Sequence changes in a minibinder against a Mesorhizobium lysozyme inhibitor domain

A phenylalanine on a loop near the target's N terminus marked the binding site, together with a tyrosine flanked by prolines, several aliphatic strand residues and a group of polar loops. The target was a C-type lysozyme inhibitor domain-containing protein from an unclassified Mesorhizobium, and the binder was a helical protein of 85 residues.

Target sequence, possibly one domain of the protein: MIVSFKHSAFGTSIGVGNPYPVSHYECQDGTRLAVRLLGDRASVSVNDAAEVDLPSKGPEGTTYSNGQWTLTIIQGRLSWGVGRAVPSLCAGG

Starting binder: NNADASLSPEVRKRIEMMQMMDRGLVKLLESGKAPLSFIEMMAKKLLKKAERLLREHPKSSRLQNLVIQIQNLIAAVRAMKAAQQ

The predicted pose of the binder on its target:
Amino acid sequence: MIVSFKHSAFGTSIGVGNPYPVSHYECQDGTRLAVRLLGDRASVSVNDAAEVDLPSKGPEGTTYSNGQWTLTIIQGRLSWGVGRAVPSLCAGG
Amino acid sequence: NNADASLSPEVRKRIEMMQMMDRGLVKLLESGKAPLSFIEMMAKKLLKKAERLLREHPKSSRLQNLVIQIQNLIAAVRAMKAAQQ
């Protein structure tokens, strides 16, 4: 089987996935996040699951959402929201 | 946040231009069509501009996040350059 999936939009010259730095967070609700910030989107792994892209929302560069999950970064503080639930504050970096 | 809400329209437009430039460099990196050294050079120039503006507005989350995003771009380019060795 020669099928190989690229997990990143980046070129294959390095032979690996996304070269962007990853930051790890633990949220007050127990959620663990691995986050890469790519300007127009955040790439997020929730509880060690596969990364999901969250597009940037609005002009401010502080909020990323796919409609179900919302990530907000204000003054270095990260908050994580699922649906309409109260966002959970997360520590890490 | 409150510091971002107090930014003048002129400062907001400057931030938006730098955000657009950062996003353009990310897409150029993703395309694989430009030399990594060129992207790194442009990202470093952009970082200096963003850092100068951040010193004028140190509590702006928009600028804090922009500086971090440009630093991440530079780190990614350097990781790709190292992998080519």
């Amino acid at each position: 089987m020669i099928v190989s999936f690229k997990h990143s939009a980046f070129g294959t010259s390095i032979g690996v996935g996304n070269p962007y730095p990853v930051s790890h967070y633990e949220c007050q609700d127990g959620t663990r996040l691995a986050v890469r910030l790519l300007g127009d989107r955040a790439s997020v792994s929730v509880n060690d699951a596969a990364e999901v892209d969250l597009p940037s929302k609005g002009p401010e560069g502080t909020t990323y959402s796919n409609g179900q999950w919302t990530l907000t970064i204000i003054q270095g503080r990260l908050s994580w929201g699922v649906g309409r639930a109260v966002p959970s504050l997360c520590a890490g970096g | 946040n409150n510091a971002d809400a107090s930014l003048s329209p002129e400062v907001r437009k400057r931030i938006e231009m730098m955000q657009m430039m950062d996003r353009g460099l990310v897409k150029l990196l993703e395309s694989g069509k430009a030399p990594l050294s060129f992207i790194e050079m442009m990202a470093k120039k952009l970082l200096k501009k963003a850092e100068r503006l951040l010193r004028e507005h140190p509590k702006s989350s928009r600028l804090q996040n922009l500086v971090i995003q440009i630093q991440n771009l530079i780190a990614a380019v350097r990781a790709m350059k190292a992998a080519q060795q």

All structures and mutational effects were inferred from computational predictions, and none was measured. Each mutant was made from, and compared with, the best binder so far, called the reference. All mutations were in the binder.

The first mutant was E16M+R62M. Glu16, on helix 2, had grazed target Pro59, while Arg62, on helix 4, had hydrogen bonded to that proline's backbone and rested against target Glu60. In terms of predicted binding, the pair made the binder superior to the starting design, and it became the reference. Met16 still grazed Pro59, and Met62 lay against Glu60 without the hydrogen bond. Binder Asn1 reached target Ile74, and binder Arg12 formed a salt bridge with Glu60, although binder Asp4 also came near that like charge. The added contacts may have outweighed the costs, but neither mutation could be credited alone.

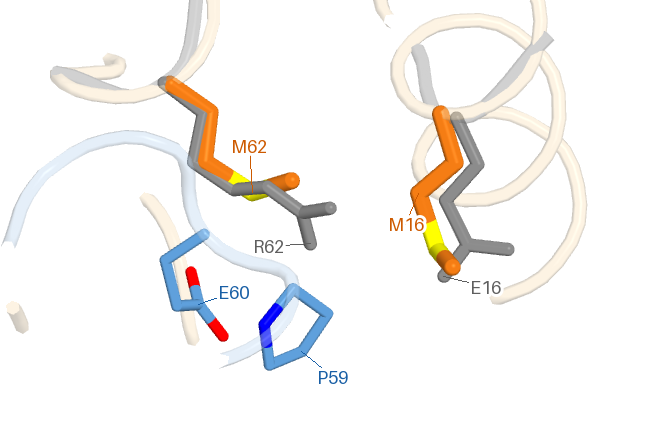
E16M and R62M beside target Pro59 and Glu60, with old side chains in gray, new ones in orange and target residues in blue. The close-ups each come from a single predicted structure, whose polar contacts are dashed; some don't hold up in repeat predictions, and the text doesn't count them.

S61T+L73M altered helix 4. Ser61 had sat against target Ile74 and hydrogen bonded to the backbone and side chain of target Gln75, and Leu73 had lightly touched target Tyr20. The mutant was predicted to show far weaker binding than the reference. It could not be placed reliably on the target. A branched threonine may have crowded the serine's polar contacts, though the methionine could also have contributed.

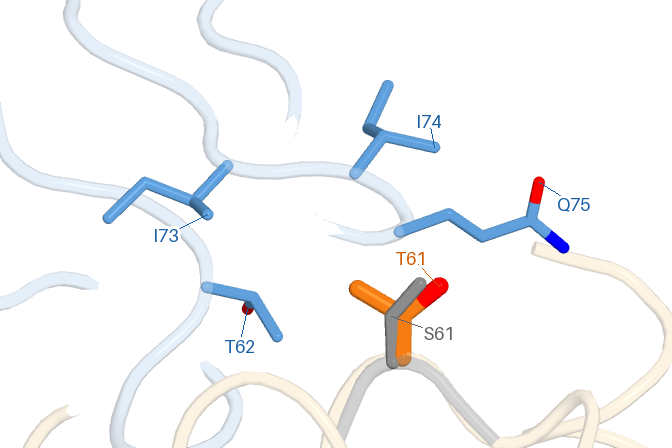
S61T with target Thr62, Ile73, Ile74 and Gln75.

E30R+A76I replaced Glu30, which had contacted target Phe10 and formed a salt bridge with target Arg41, and Ala76, which had lain against target Pro19 and Tyr20. The change severely hurt modelled binding, and no dependable complex emerged. Either mutation offered a plausible cause, since arginine would face a like charge and isoleucine would need more room than alanine.

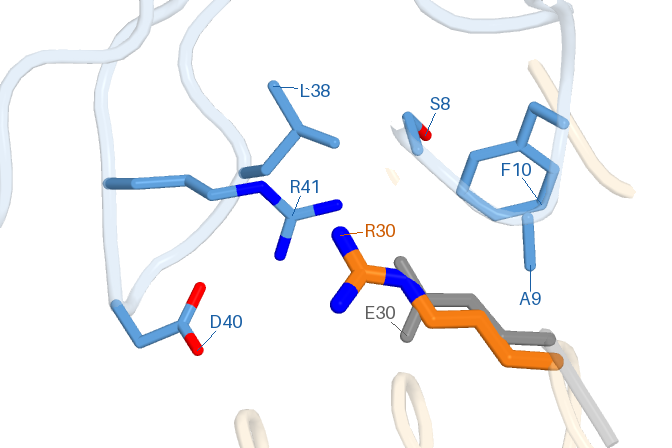
E30R, overlaid on the reference pose, near target Phe10, Asp40 and Arg41.

K27H changed a helix 2 lysine that had only brushed target Asp40 in the reference. For computed binding, it left the binder on par with the reference, and it was not kept. His27 made no consistent target contact, suggesting that the lysine's marginal pairing had contributed little.

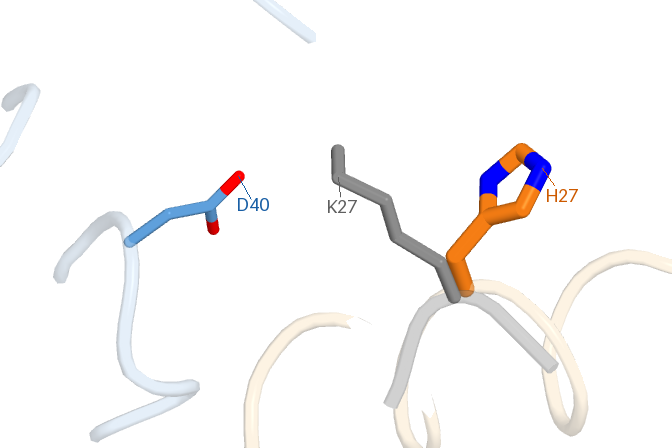
K27H beside target Asp40.

In K59R+A79E, the loop residue Lys59 had hydrogen bonded through its backbone to target Gln75, and Ala79, on helix 4, had just reached target Pro19. This mutant was expected to bind far more weakly than the reference. Its position on the target was uncertain. Because arginine can supply the same backbone bond, the larger, charged glutamate near the proline seemed the likelier cause, although it was not tested alone.

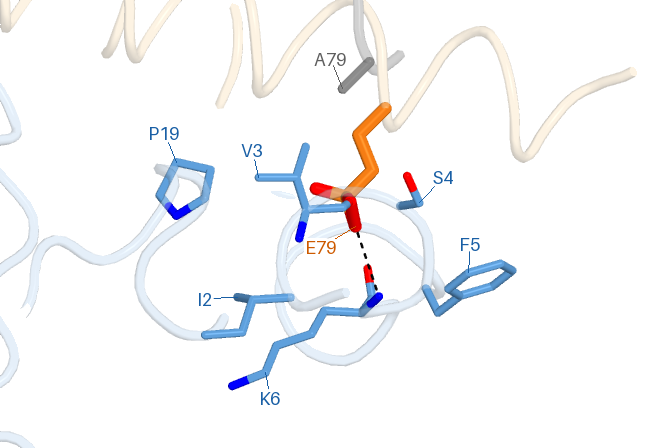
A79E with target Pro19 and the segment from Ile2 to Lys6.

V26L lengthened a helix 2 valine that had made only slight contact with target Tyr20 and Leu38. The change helped predicted binding, and this mutant became the reference. Leu26 packed against both residues and against target Phe10. Elsewhere, binder Asn72 gained a hydrogen bond to the backbone of target Leu37, and binder Leu73 and Met80 settled against Tyr20 and Phe10, respectively. The extra reach probably filled a hydrophobic gap and helped seat helix 4.

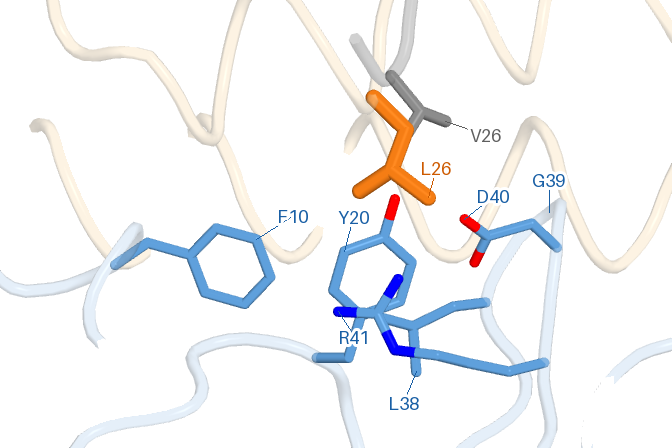
V26L among target Phe10, Tyr20 and Leu38.

A79S added a hydroxyl to the alanine at the edge of target Pro19. In modelled binding, the result was comparable to the reference, which was retained. Ser79 touched the proline just as lightly, and binder Met80 lost its contact with target Phe10. A small polar side chain apparently fitted here without adding anything.

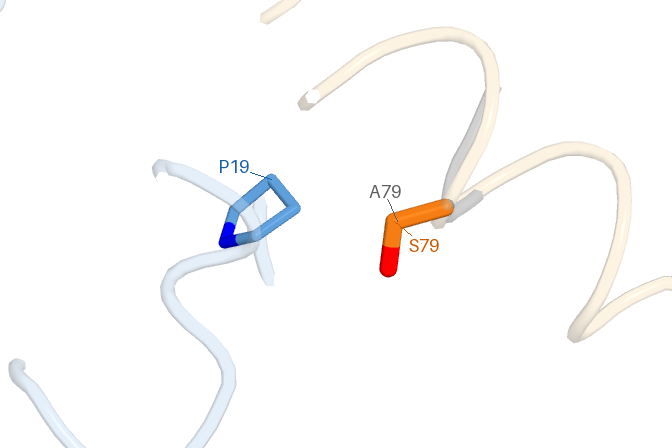
A79S beside target Pro19.

N1D+Q19R replaced the terminal Asn1, which had rested on target Ile74, and Gln19 of helix 2, which had skimmed target Pro59, Glu60 and Gly61. The mutant was predicted to show binding on par with the reference and was not carried forward. Asp1 had no persistent target contact, while Arg19 packed against Gly61. Binder Gln69 gained a hydrogen bond to the backbone of target Leu38, and binder Asp4 no longer lay close to Glu60. These gains and losses may have been minor or may have cancelled.

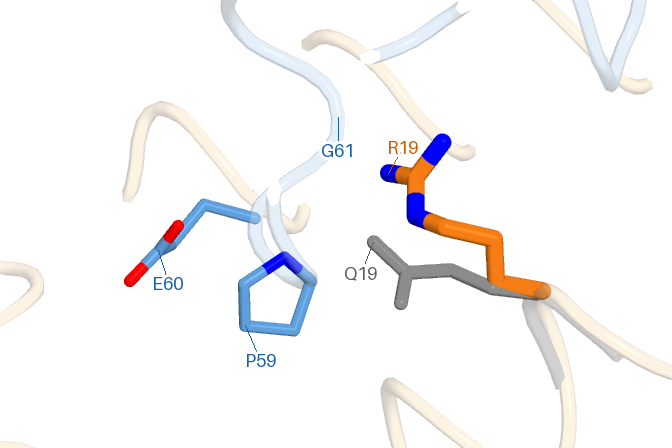
Q19R, from the N1D+Q19R mutant, with target Pro59, Glu60 and Gly61.

Q19R was then made alone, replacing the same glutamine at the fringe of the target's Pro59 to Gly61 loop. The change was neutral for computed binding. Arg19 only skimmed the loop and formed no salt bridge with Glu60. Binder Gln69 again bonded to the backbone of target Leu38, while binder Gln64 lost contact with target Gln75. Simply placing a positive charge near this glutamate seemed to offer little.

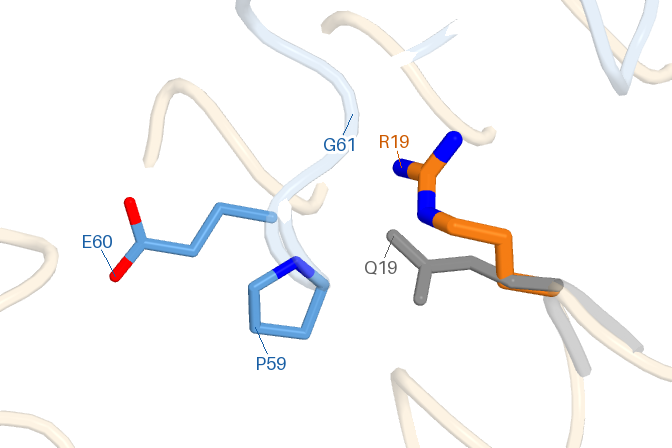
Q19R alone, beside target Pro59, Glu60 and Gly61.

E30H+I68T replaced Glu30, the partner of target Phe10 and Arg41, and Ile68 of helix 4, which had grazed target Leu37. In terms of predicted binding, the pair made the binder far inferior to the reference. His30 lay against target Ala9 and Phe10 but lacked the salt bridge, and Thr68 made no lasting target contact. Loss of the charge pair was a likely cause, consistent with E30R+A76I, although neither mutant isolated position 30.

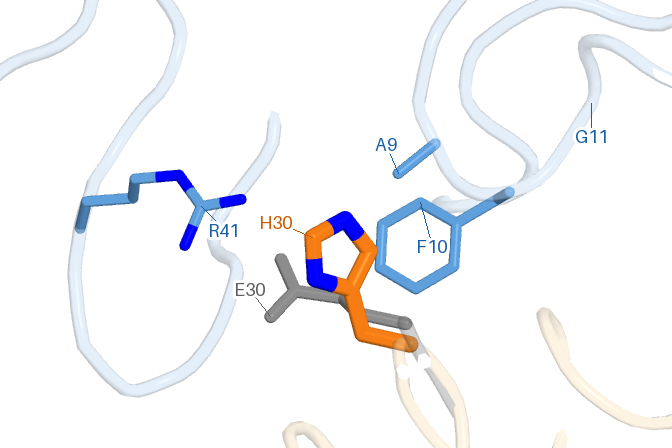
E30H with target Ala9, Phe10, Gly11 and Arg41.

R23Y+N72Y put tyrosines on helices 2 and 4. Arg23 had lain across target Gly39 and Asp40, hydrogen bonding to the Gly39 backbone and to target Ser56. Asn72 had contacted target Tyr20 and Pro21 and bonded to the backbone of target Leu37. The mutant was expected to show much weaker binding than the reference. No reliable arrangement was obtained, but rigid rings probably could not reproduce these close polar contacts at one or both positions.

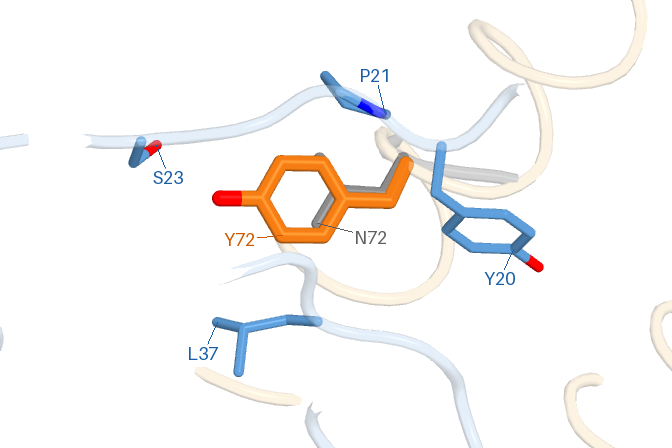
N72Y, overlaid on the reference pose, with target Tyr20, Pro21, Ser23 and Leu37.

N72W changed only the asparagine lying among target Tyr20, Pro21 and Leu37. The change greatly hurt modelled binding and left the binder without a credible placement. A large aromatic at position 72 was thus enough to disrupt the predicted complex, probably through crowding and loss of the backbone hydrogen bond. The same could have applied to the preceding tyrosine.

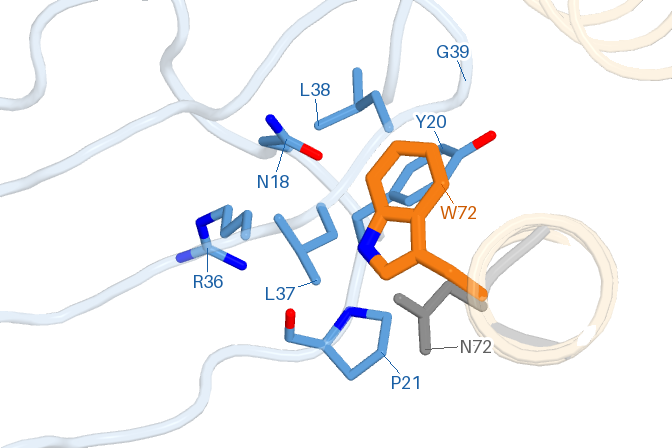
N72W, overlaid on the reference pose, near target Tyr20, Pro21, Leu37 and Leu38.

L26V+I68L shortened Leu26, which had packed against target Phe10, Tyr20 and Leu38, and replaced Ile68 at the margin of target Leu37. For computed binding, the pair made the binder inferior to the reference. Val26 only brushed its former partners, and Leu68 remained marginal. Binder Gln64 and Met80 lost their respective contacts with target Gln75 and Phe10, and binder Asn72 lost its bond to Leu37. This largely reversed the structural effects of V26L, pointing to the valine, though a contribution from I68L was not excluded.

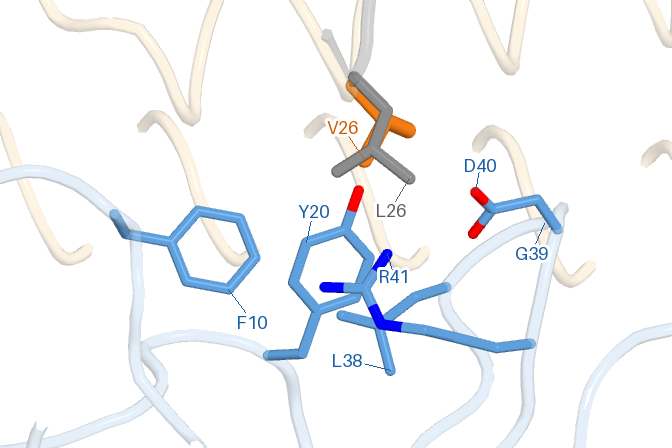
L26V, from the L26V+I68L mutant, with target Phe10, Tyr20 and Leu38.

N65F+Q69S altered neighbouring turns of helix 4. Asn65 had hydrogen bonded to the backbones of target Gly61 and Ile73 while resting against the latter, and Gln69 had bonded to target Tyr64. The mutant was predicted to bind far more weakly than the reference, and its contacts could not be assigned with confidence. A phenylalanine side chain cannot form the asparagine's bonds, and serine may have been too short to reach the tyrosine, so either could have been responsible.

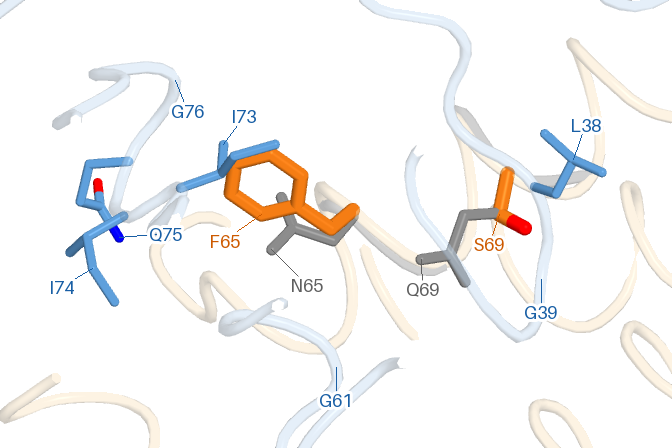
N65F and Q69S, overlaid on the reference pose, near target Leu38, Gly39, Gly61 and Ile73.

E56K reversed the charge of a helix 3 residue that had no regular contact with the target. The change was neutral for predicted binding and was not kept. Lys56 likewise stayed out of the interface, which probably explained the tolerance, although binder Met80 lost its contact with target Phe10.

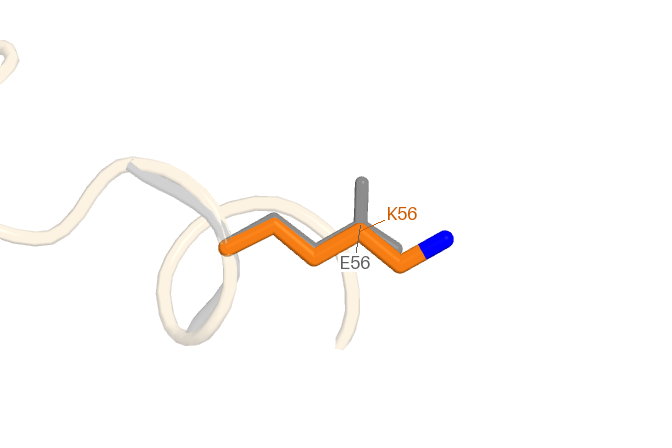
E56K, with no target residue near enough to be drawn.

L26V+Q69I replaced the leucine lying against target Phe10, Tyr20 and Leu38 and the glutamine bonded to target Tyr64. In modelled binding, the pair left the binder level with the reference, which stayed in place. Val26 again made only light contact, and Ile69 packed against target Gly39. Binder Gln19 gained a hydrogen bond to the backbone of target Pro59, while binder Arg23 lost its contacts with Gly39 and target Ser56. Isoleucine may have offset the shorter valine, but the contacts did not clearly explain why these losses were tolerated.

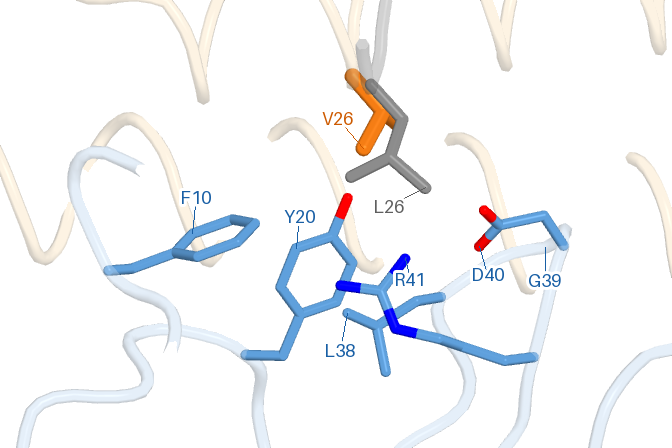
L26V, from the L26V+Q69I mutant, with target Phe10, Tyr20, Leu38 and Gly39.

A79L enlarged the alanine that had just reached target Pro19. The mutant was expected to show far weaker binding than the reference. No trustworthy complex was obtained. Together with the tolerated serine and the poor result for the mutant containing Glu79, this suggested that the position had room only for a small side chain.

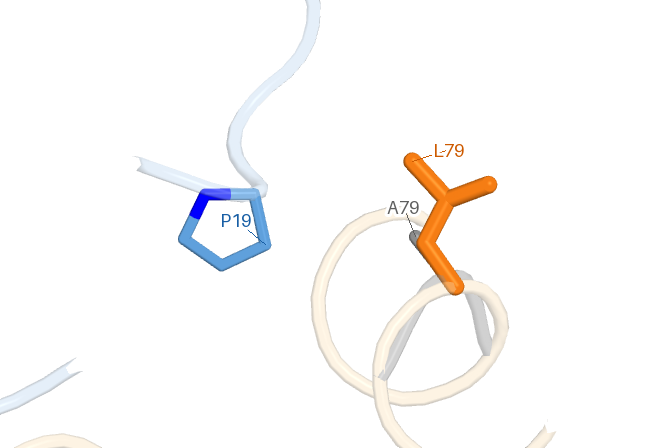
A79L, overlaid on the reference pose, beside target Pro19.

N1Y+L26F placed aromatics at Asn1, which had contacted target Ile74, and Leu26, which had contacted target Phe10, Tyr20 and Leu38. The change hurt computed binding. Tyr1 only grazed target Ile74 and Gln75, while Phe26 kept the leucine's partners and extended to target Gly39 and Asp40. Binder Gln69 exchanged its bond to target Tyr64 for packing against target Leu37 and a bond to the Leu38 backbone. Binder Asn72 lost its bond to Leu37, and binder Met80 left Phe10. The larger ring at position 26 may have displaced helix 4, although its effect was not separated from that of N1Y.

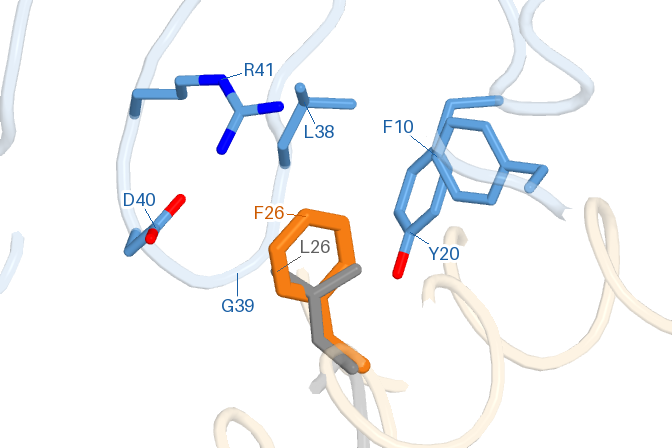
L26F with target Phe10, Tyr20, Leu38, Gly39 and Asp40.

The best design overall was E16M+V26L+R62M. It had a confidently modelled interface and was predicted to bind far better than the starting design.

Final binder: NNADASLSPEVRKRIMMMQMMDRGLLKLLESGKAPLSFIEMMAKKLLKKAERLLREHPKSSMLQNLVIQIQNLIAAVRAMKAAQQ

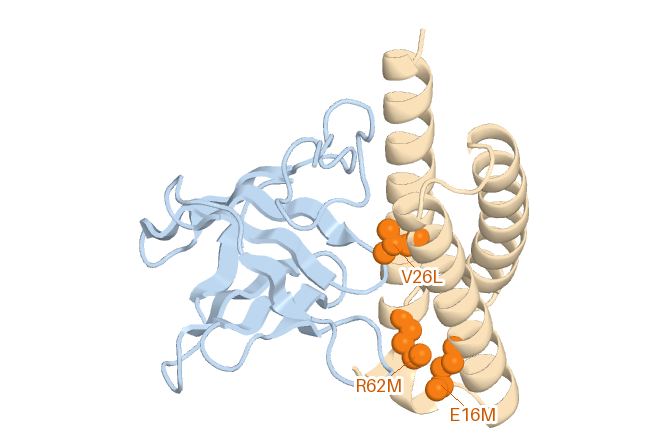
The final complex, with the target in pale blue, the binder in pale orange and the side chains that differ from the start as orange spheres.

Overall, the predictions favored an interface carried by binder helices 2 and 4. On helix 2, they favored a medium-sized hydrophobic residue at position 26, with leucine reaching target Phe10, Tyr20 and Leu38, and an acidic residue at position 30 opposite target Arg41. Methionines at binder positions 16 and 62, beside target Pro59 and Glu60, were favored as a pair. On helix 4, the preferred designs kept the compact hydrogen-bonding residues Ser61, Asn65 and Asn72 against the target's backbone, and small side chains at positions 76 and 79 near target Pro19. The evidence for positions 30, 61, 65 and 76 came only from double mutants.

The predictions most clearly disfavored bulk at binder positions 72 and 79. With less certainty, they argued against removing the negative charge at position 30, enlarging positions 61, 65 or 76, or placing an aromatic at position 26. Binder positions 1, 19, 27 and 56 each accepted a substitution without predicted gain, as did position 69 alongside L26V. The modelled site thus favored close hydrophobic packing beside short polar contacts, with side chains no larger than the space available.